# Mutating a nanobody against a HAD family hydrolase

The surface this nanobody covers on its target, a HAD family hydrolase, centres on a short strand and extends over neighbouring helices and loops.

Target sequence: MQPADYDVWLFDLDGTLVDTEWSYTREVFDRVGDRVGHEFSDYQAEVLWHGLGGSRDAQLREWGFEPSAFWDAFHDVEDPTARAEATYLHEDAAQVADLDRPTGVVTHCAEFLTEPVMDSLDIGDWFDVVVCCDDDTGWKPDPRPIELALDGLDAGPNHDGVYVGDAESDVGAARNAGLDGVHVERHDPHKRGHCVLGDHRVESFDDLFLAPRCAD

Starting nanobody: QVQLQESGGGLVQPGGSLRLSCAASGFTVNDYYMYWVRQAPGEGREWVSVIRPGSDNTYYADSVKGRFTIARDNVKNTLYLLMDSLKSDDTAVYYCAARKDRIITPSSIHHWGQGTQVTVSS

Predicted starting complex, target first:
Amino acid sequence: MQPADYDVWLFDLDGTLVDTEWSYTREVFDRVGDRVGHEFSDYQAEVLWHGLGGSRDAQLREWGFEPSAFWDAFHDVEDPTARAEATYLHEDAAQVADLDRPTGVVTHCAEFLTEPVMDSLDIGDWFDVVVCCDDDTGWKPDPRPIELALDGLDAGPNHDGVYVGDAESDVGAARNAGLDGVHVERHDPHKRGHCVLGDHRVESFDDLFLAPRCAD
Amino acid sequence: QVQLQESGGGLVQPGGSLRLSCAASGFTVNDYYMYWVRQAPGEGREWVSVIRPGSDNTYYADSVKGRFTIARDNVKNTLYLLMDSLKSDDTAVYYCAARKDRIITPSSIHHWGQGTQVTVSS
Repeated sequence: MQPADYDVWLFDLDGTLVDTEWSYTREVFDRVGDRVGHEFSDYQAEVLWHGLGGSRDAQLREWGFEPSAFWDAFHDVEDPTARAEATYLHEDAAQVADLDRPTGVVTHCAEFLTEPVMDSLDIGDWFDVVVCCDDDTGWKPDPRPIELALDGLDAGPNHDGVYVGDAESDVGAARNAGLDGVHVERHDPHKRGHCVLGDHRVESFDDLFLAPRCAD
Repeated sequence: QVQLQESGGGLVQPGGSLRLSCAASGFTVNDYYMYWVRQAPGEGREWVSVIRPGSDNTYYADSVKGRFTIARDNVKNTLYLLMDSLKSDDTAVYYCAARKDRIITPSSIHHWGQGTQVTVSS
């Protein structure tokens, strides 16, 4: 792939551009567990953090939790400064800074966490729009968050666009919005509950921005 | 309170040049994402060029790259679009647009000018 292959480039944040130190994630689940009366295993925490089992709300209900109460506790225990300090940029994602075309982020991460993360990593200037999904915006694989990002870029519905993410909901949202979906493999396949079927599949951003091959 | 006022449009021959101006009031152009968008008859809106807040970081649609230049004058609080080597395909209403925040929601406000007509006559 080449940057010029698409008019618009949209990215997921967590699990795609950035990731979070496990010690932070573990502490969040320990504190949420104290509030909801449950000890989350490392498996449960990893599945919920990365969305590996599909719908997080369905998974929570299957484990006997009320999703709204869980998410209230979850966002109450997160500290924006601590989250930003524990978040790092994937080394291969630095190439996104060099895109010379409309670029944005569409993320399930809440605004109060997303802004400090992007500021701390100094990556805000890479993007022209950022959409933090919520109940008003909609949740991936719903196309509405991507459609909002495209509207913010003033990119019409007939442009060639791509959405890059690490989960099935990302490639599903891309398809539902009429964009190509790229799956970046960031997670152990044995931990997925579902296949991820995008238009493209890459192991890193190095594969995403390959130069044209010479004819020799 | 926030207002954008475009000027400088008109009729021009193919290969000609125009400079569009966008005078801003009620805000500082250097603090905003400032951009040009155009709309040809019967077409959707197409972004043309962007200049990011607080920097000289600019970029262009492929259709205009190398021919158009976006510039900001912080003293006059004005955005410019210098258009060279105009083609009939550049015929459109050109809008100046401004957005303060990078993070957007369904209720986010984009500021738009009234537009200025550019006609490239063959």

All structures and outcomes here are computed predictions, with no experiment behind them. Numbering runs sequentially along each chain, not by an antibody scheme. Each design is made from and compared with the incumbent, the best design so far.

## 1. Position 104

Does I to L at position 104 strengthen predicted binding? No, it roughly matches the starting design, which remains the incumbent. Either CDR3 residue rests against target V129, V131 and L148 and forms a backbone hydrogen bond with V130. Minor contacts shift elsewhere, but this hydrophobic patch seems to accept both isomers.

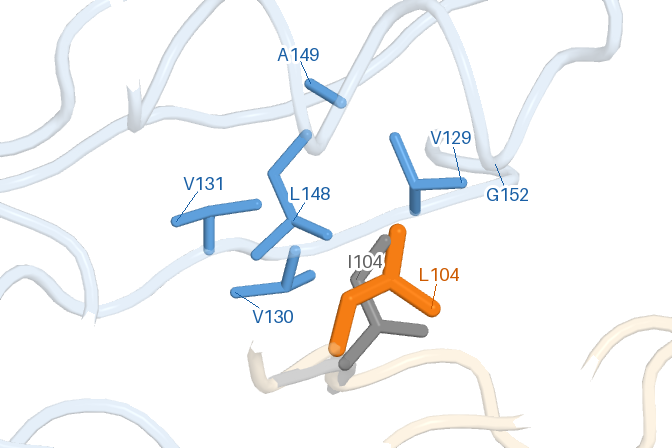
I to L at position 104, old side chain gray and new orange, with target residues including V129, V131 and L148 in blue. Each close-up shows one of several predicted models, with close polar atoms joined by dashes; the text counts only contacts that most of the models share.

## 2. Position 99

Is the design with R to H at position 99 a stronger binder? No, it is predicted to be far weaker. The CDR3 arginine hydrogen-bonds to the backbone of target D128. Histidine may be too short to do so, though the mutant cannot be placed reliably enough to tell.

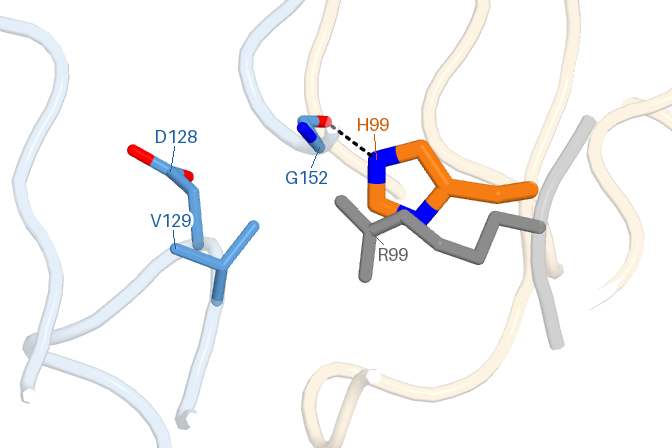
R to H at position 99, with target D128, V129 and G152.

## 3. Position 59

Where does Y to F at position 59 land relative to the incumbent? Far below it in the prediction. The CDR2 tyrosine lies against target D100, R101, P102 and D128, hydrogen-bonding to the last. Losing its hydroxyl may matter in this setting, but without a dependable modelled complex the cause stays uncertain.

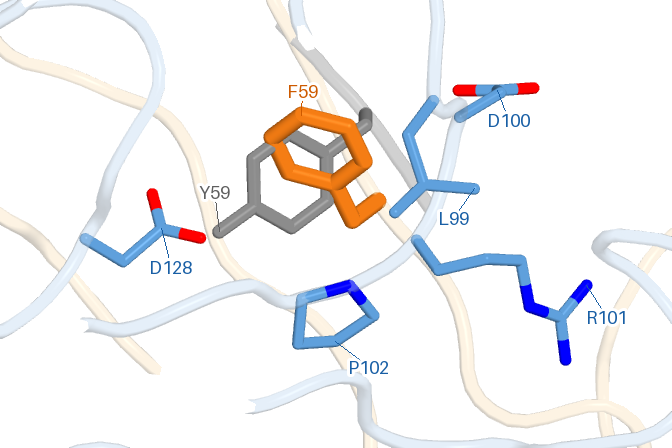
Y to F at position 59, with target D100, R101, P102 and D128.

## 4. Position 102

With R to I at position 102, would the binder hold on more firmly? No, less firmly, as modelled. This CDR3 arginine touches target G124, F127, V129 and V130, hydrogen-bonding to the backbones of G124 and V130. Isoleucine may lack the necessary reach and polarity, though its placement is unresolved.

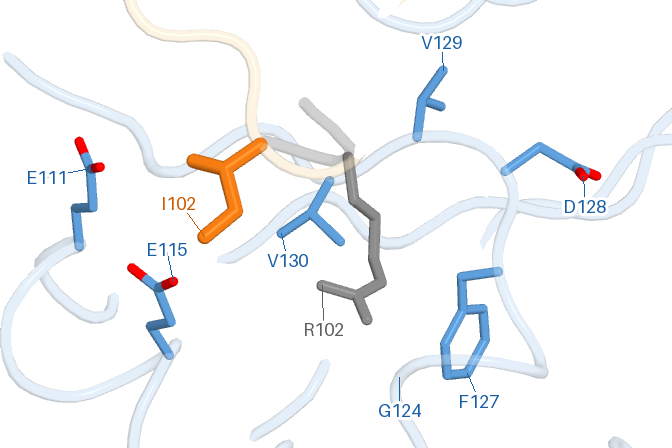
R to I at position 102, overlaid on the earlier design's pose, with target G124, F127 and V130.

## 5. Positions 33 and 103

Does binding get better or worse with Y to R at position 33 plus I to W at position 103? Better, the prediction says, and this becomes the incumbent. In CDR1, arginine keeps tyrosine's contact with target D128 and adds a salt bridge and a hydrogen bond to its backbone. In CDR3, tryptophan retains target E111, E115 and V130 and also reaches T114 and C132. Neither mutation can be credited alone.

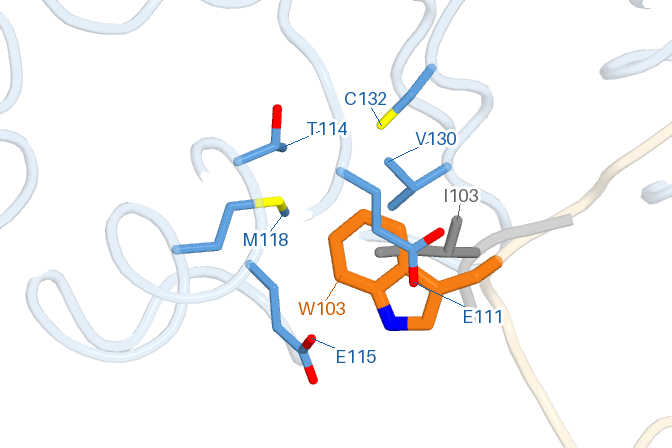
I to W at position 103, with target E111, T114, E115, V130 and C132.

## 6. Position 59

Does Y to M at position 59 bring stronger binding than the incumbent's? No, predicted binding weakens. Here tyrosine touches target D100, R101 and D128, whereas methionine meets only R101 and P102. The flexible chain may cover these loops less well.

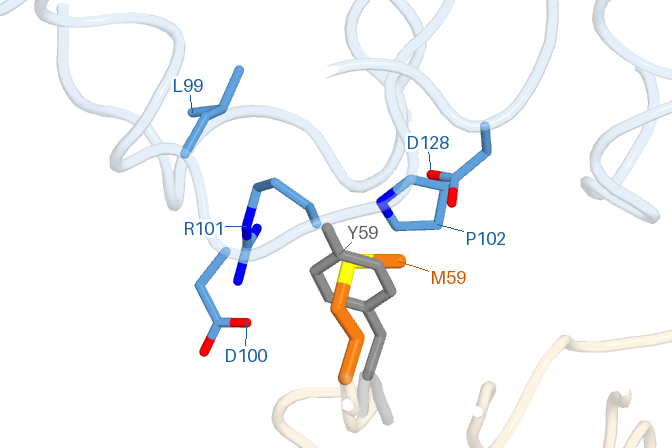
Y to M at position 59, with target D100, R101, P102 and D128.

## 7. Position 104

Does I to W at position 104 make a stronger binder? No, a weaker one is predicted. Tryptophan keeps the backbone bond to target V130 but trades V129 for T137, while binder P106 loses target T137 and L148. The large ring probably crowds its neighbour.

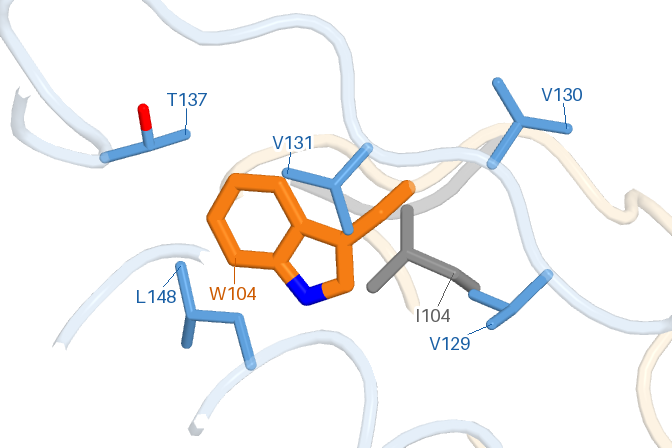
I to W at position 104, with target V129, V131, T137 and L148.

## 8. Position 35

Where does Y to R at position 35 land against the incumbent? Above it in the prediction, so the mutation is carried forward. The CDR1 tyrosine simply touches target D154, while arginine also forms a salt bridge with it. Pairing that negative charge plausibly explains the gain.

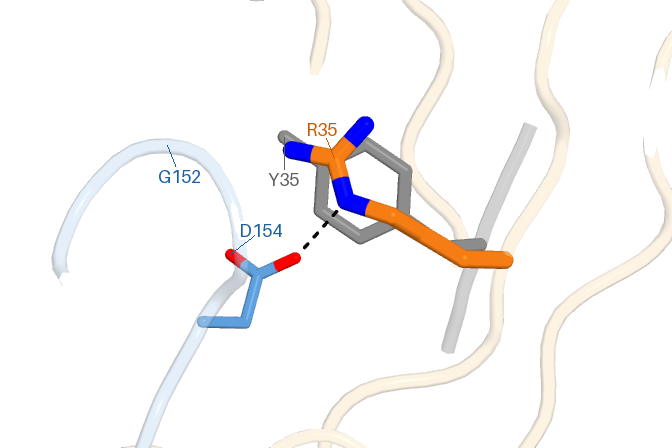
Y to R at position 35, with target G152 and D154.

## 9. Position 33

Would R to V at position 33 give a firmer hold? No, the modelled hold is looser. Arginine lies against target D128 in a salt bridge, whereas valine makes no lasting target contact, probably because it is too short.

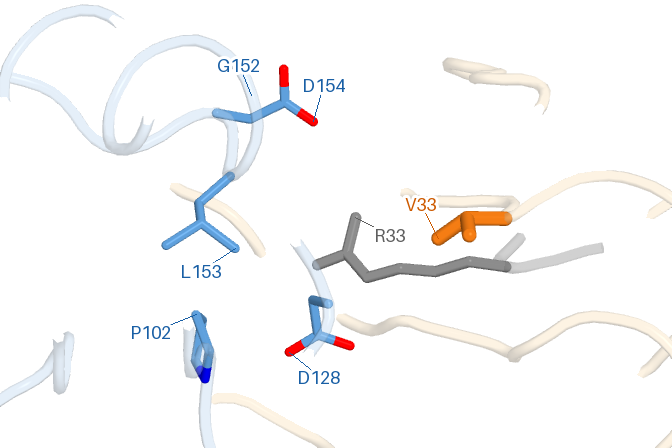
R to V at position 33, with target D128, G152 and D154.

## 10. Position 103

Is binding better or worse with W to V at position 103? Better, as computed, making this the incumbent. Valine gives up target T114 and C132 but keeps E111, E115 and V130. Next door, binder R102 exchanges its bonds to target G124 and D125 for salt bridges with E115 and D119. The smaller residue may let that arginine settle against the acidic helix.

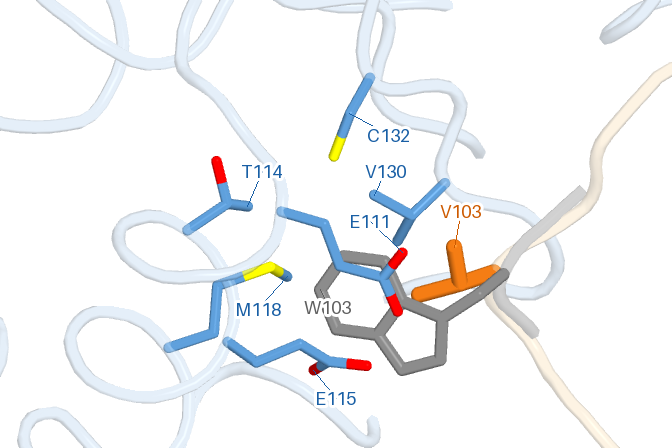
W to V at position 103, with target E111, T114, E115, V130 and C132.

## 11. Positions 52 and 104

Do R to H at position 52 and I to E at position 104 together strengthen binding? No, predicted binding weakens sharply. In CDR2, a salt bridge to target D128 becomes a hydrogen bond. The glutamate loses target V131, picks up G152 and brings charge against hydrophobic V129 and L148. Either change could be costly.

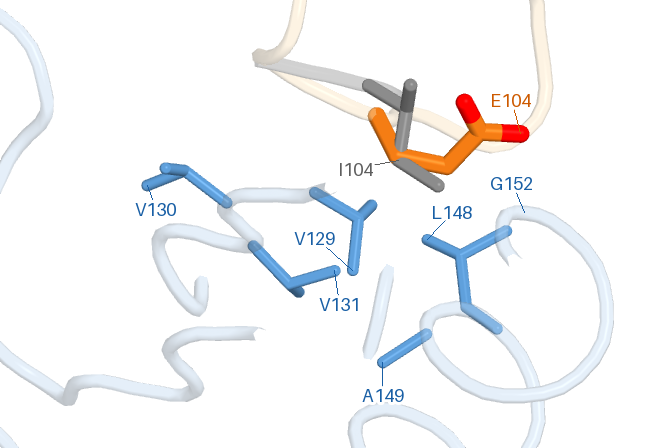
I to E at position 104, with target V129, V131, L148 and G152.

## 12. Position 99

Is the present incumbent a stronger binder with R to H at position 99? No, it is predicted to be much weaker. Arginine now hydrogen-bonds to the backbones of target D128 and G152, while histidine only grazes these residues and V129. Spanning the two loops seems to need arginine's length and multiple donors.

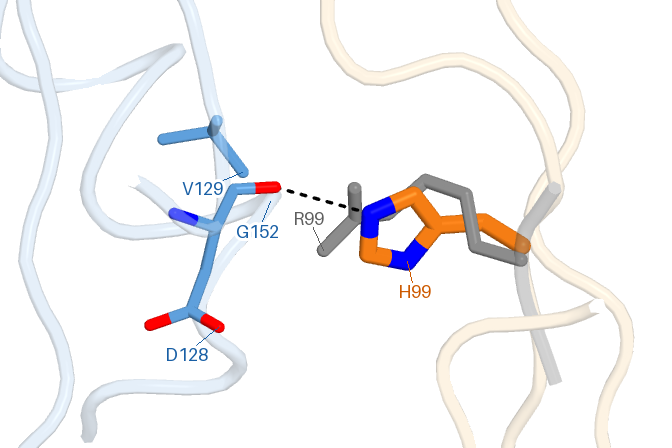
R to H at position 99, with target D128, V129 and G152.

## 13. Position 58

Where does T to A at position 58 land? On par in the prediction, so the incumbent stays. Neither residue at this CDR2 position keeps in contact with the target, which probably explains the indifference.

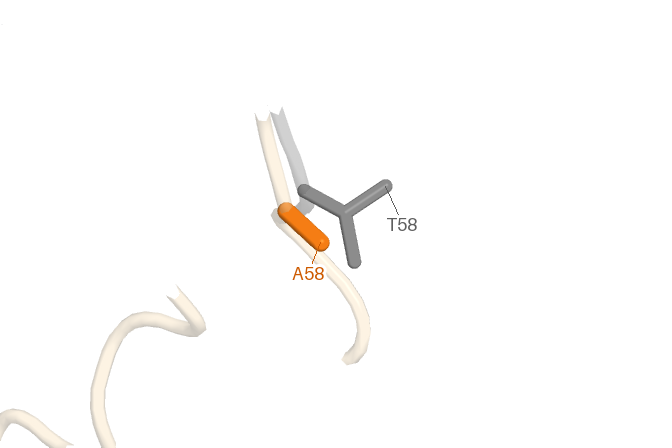
T to A at position 58, with no target residue near enough to draw.

## 14. Position 33

Would the binder grip more firmly with R to E at position 33? No, far less firmly, by prediction. Glutamate still touches target D128, but likely repulsion replaces the salt bridge. Binder R102 also loses its bridges to target E115 and D119.

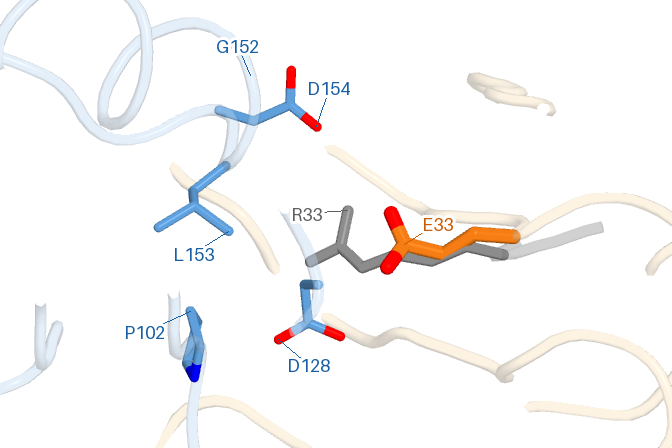
R to E at position 33, with target D128, G152 and D154.

## 15. Position 33

Does binding improve or worsen with R to Y at position 33? Most likely neither, as computed, and arginine stays. The restored tyrosine touches target D128 without a salt bridge, while binder R52 and R102 gain hydrogen bonds to the target backbone. Positive charge here therefore appears optional.

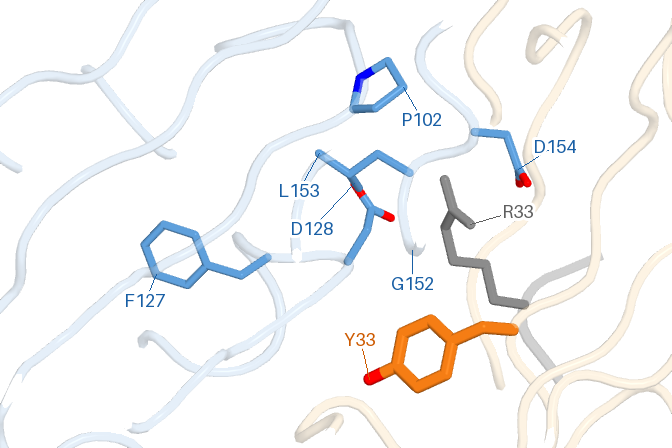
R to Y at position 33, with target F127, D128 and D154.

## 16. Positions 52 and 59

Do R to K at position 52 and Y to L at position 59 bring stronger binding? No, predicted binding is about level, and neither is kept. Lysine only brushes target D125, W126 and D128, losing arginine's salt bridge. Leucine loses target D128 but still covers D100, R101 and P102. The contacts do not explain why these losses cost so little.

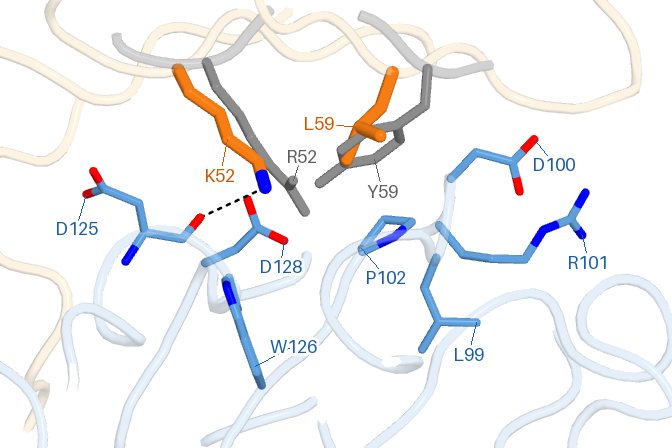
R to K at position 52 and Y to L at position 59, with target D100, R101, P102, D125 and D128.

## 17. Position 99

Is the design with R to Y at position 99 a stronger binder? No, it is modelled as weaker. Tyrosine hydrogen-bonds to target D154 instead of the backbones of D128 and G152, apparently a poor exchange for arginine's link between the loops.

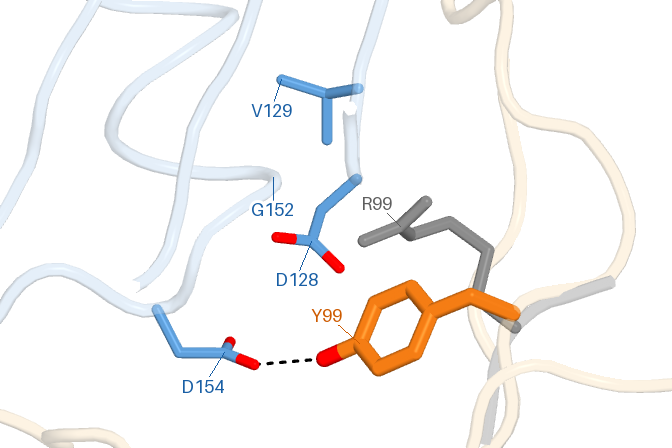
R to Y at position 99, with target D128, G152 and D154.

## 18. Positions 35 and 104

Where does R to N at position 35 with I to M at position 104 land? Below the incumbent in the prediction. Asparagine replaces the salt bridge to target D154 with a hydrogen bond, and methionine trades target V131 for G152. Lost charge pairing, altered packing or both may be responsible.

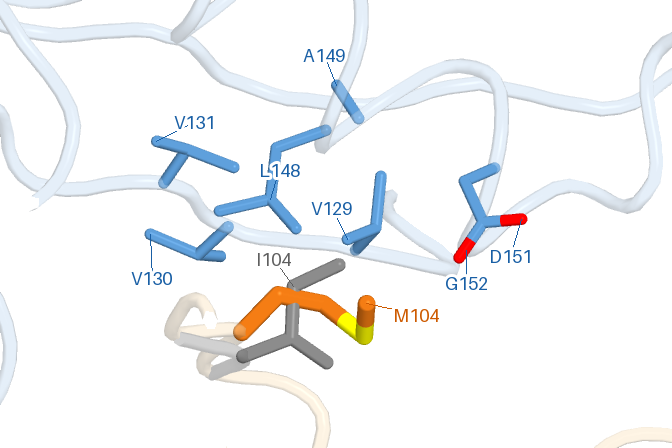
I to M at position 104, with target V129, V131, L148 and G152.

## The final design and what the target favors

The best overall is design 10, predicted to bind far better than the start. It carries Y to R at position 33, Y to R at position 35 and I to V at position 103.

Final sequence: QVQLQESGGGLVQPGGSLRLSCAASGFTVNDYRMRWVRQAPGEGREWVSVIRPGSDNTYYADSVKGRFTIARDNVKNTLYLLMDSLKSDDTAVYYCAARKDRVITPSSIHHWGQGTQVTVSS

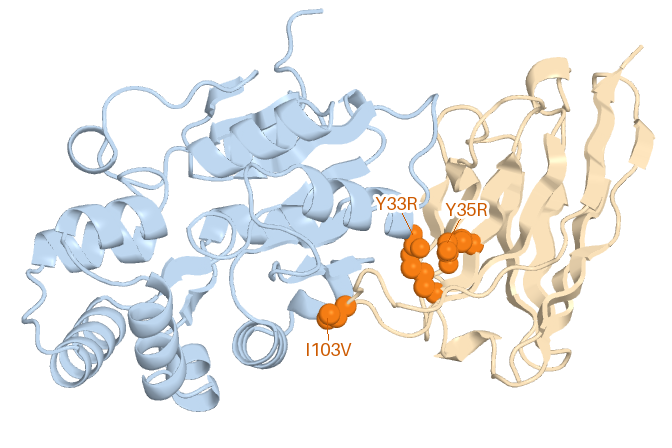
The final complex, target pale blue and binder pale orange, with side chains that differ from the start as orange spheres.

The predictions favor a CDR3 whose backbone pairs with target V130 through binder positions 102 and 104. Isoleucine or leucine at 104 suits the hydrophobic patch of target V129, V131 and L148, and valine does better than tryptophan at binder position 103.

Around that core, they favor arginines: at 35 for target D154, at 99 for the backbones of target D128 and G152, and at 102 for target E115 and D119. Binder position 33 needs to reach target D128, with arginine or tyrosine. At 59, tyrosine beats phenylalanine and methionine, although leucine is tolerated alongside lysine at 52.

The predictions argue against glutamate or valine at 33, histidine or tyrosine at 99, isoleucine at 102 and tryptophan at 104. Negative charge at 104 is also suspect, though it is tested only alongside another mutation.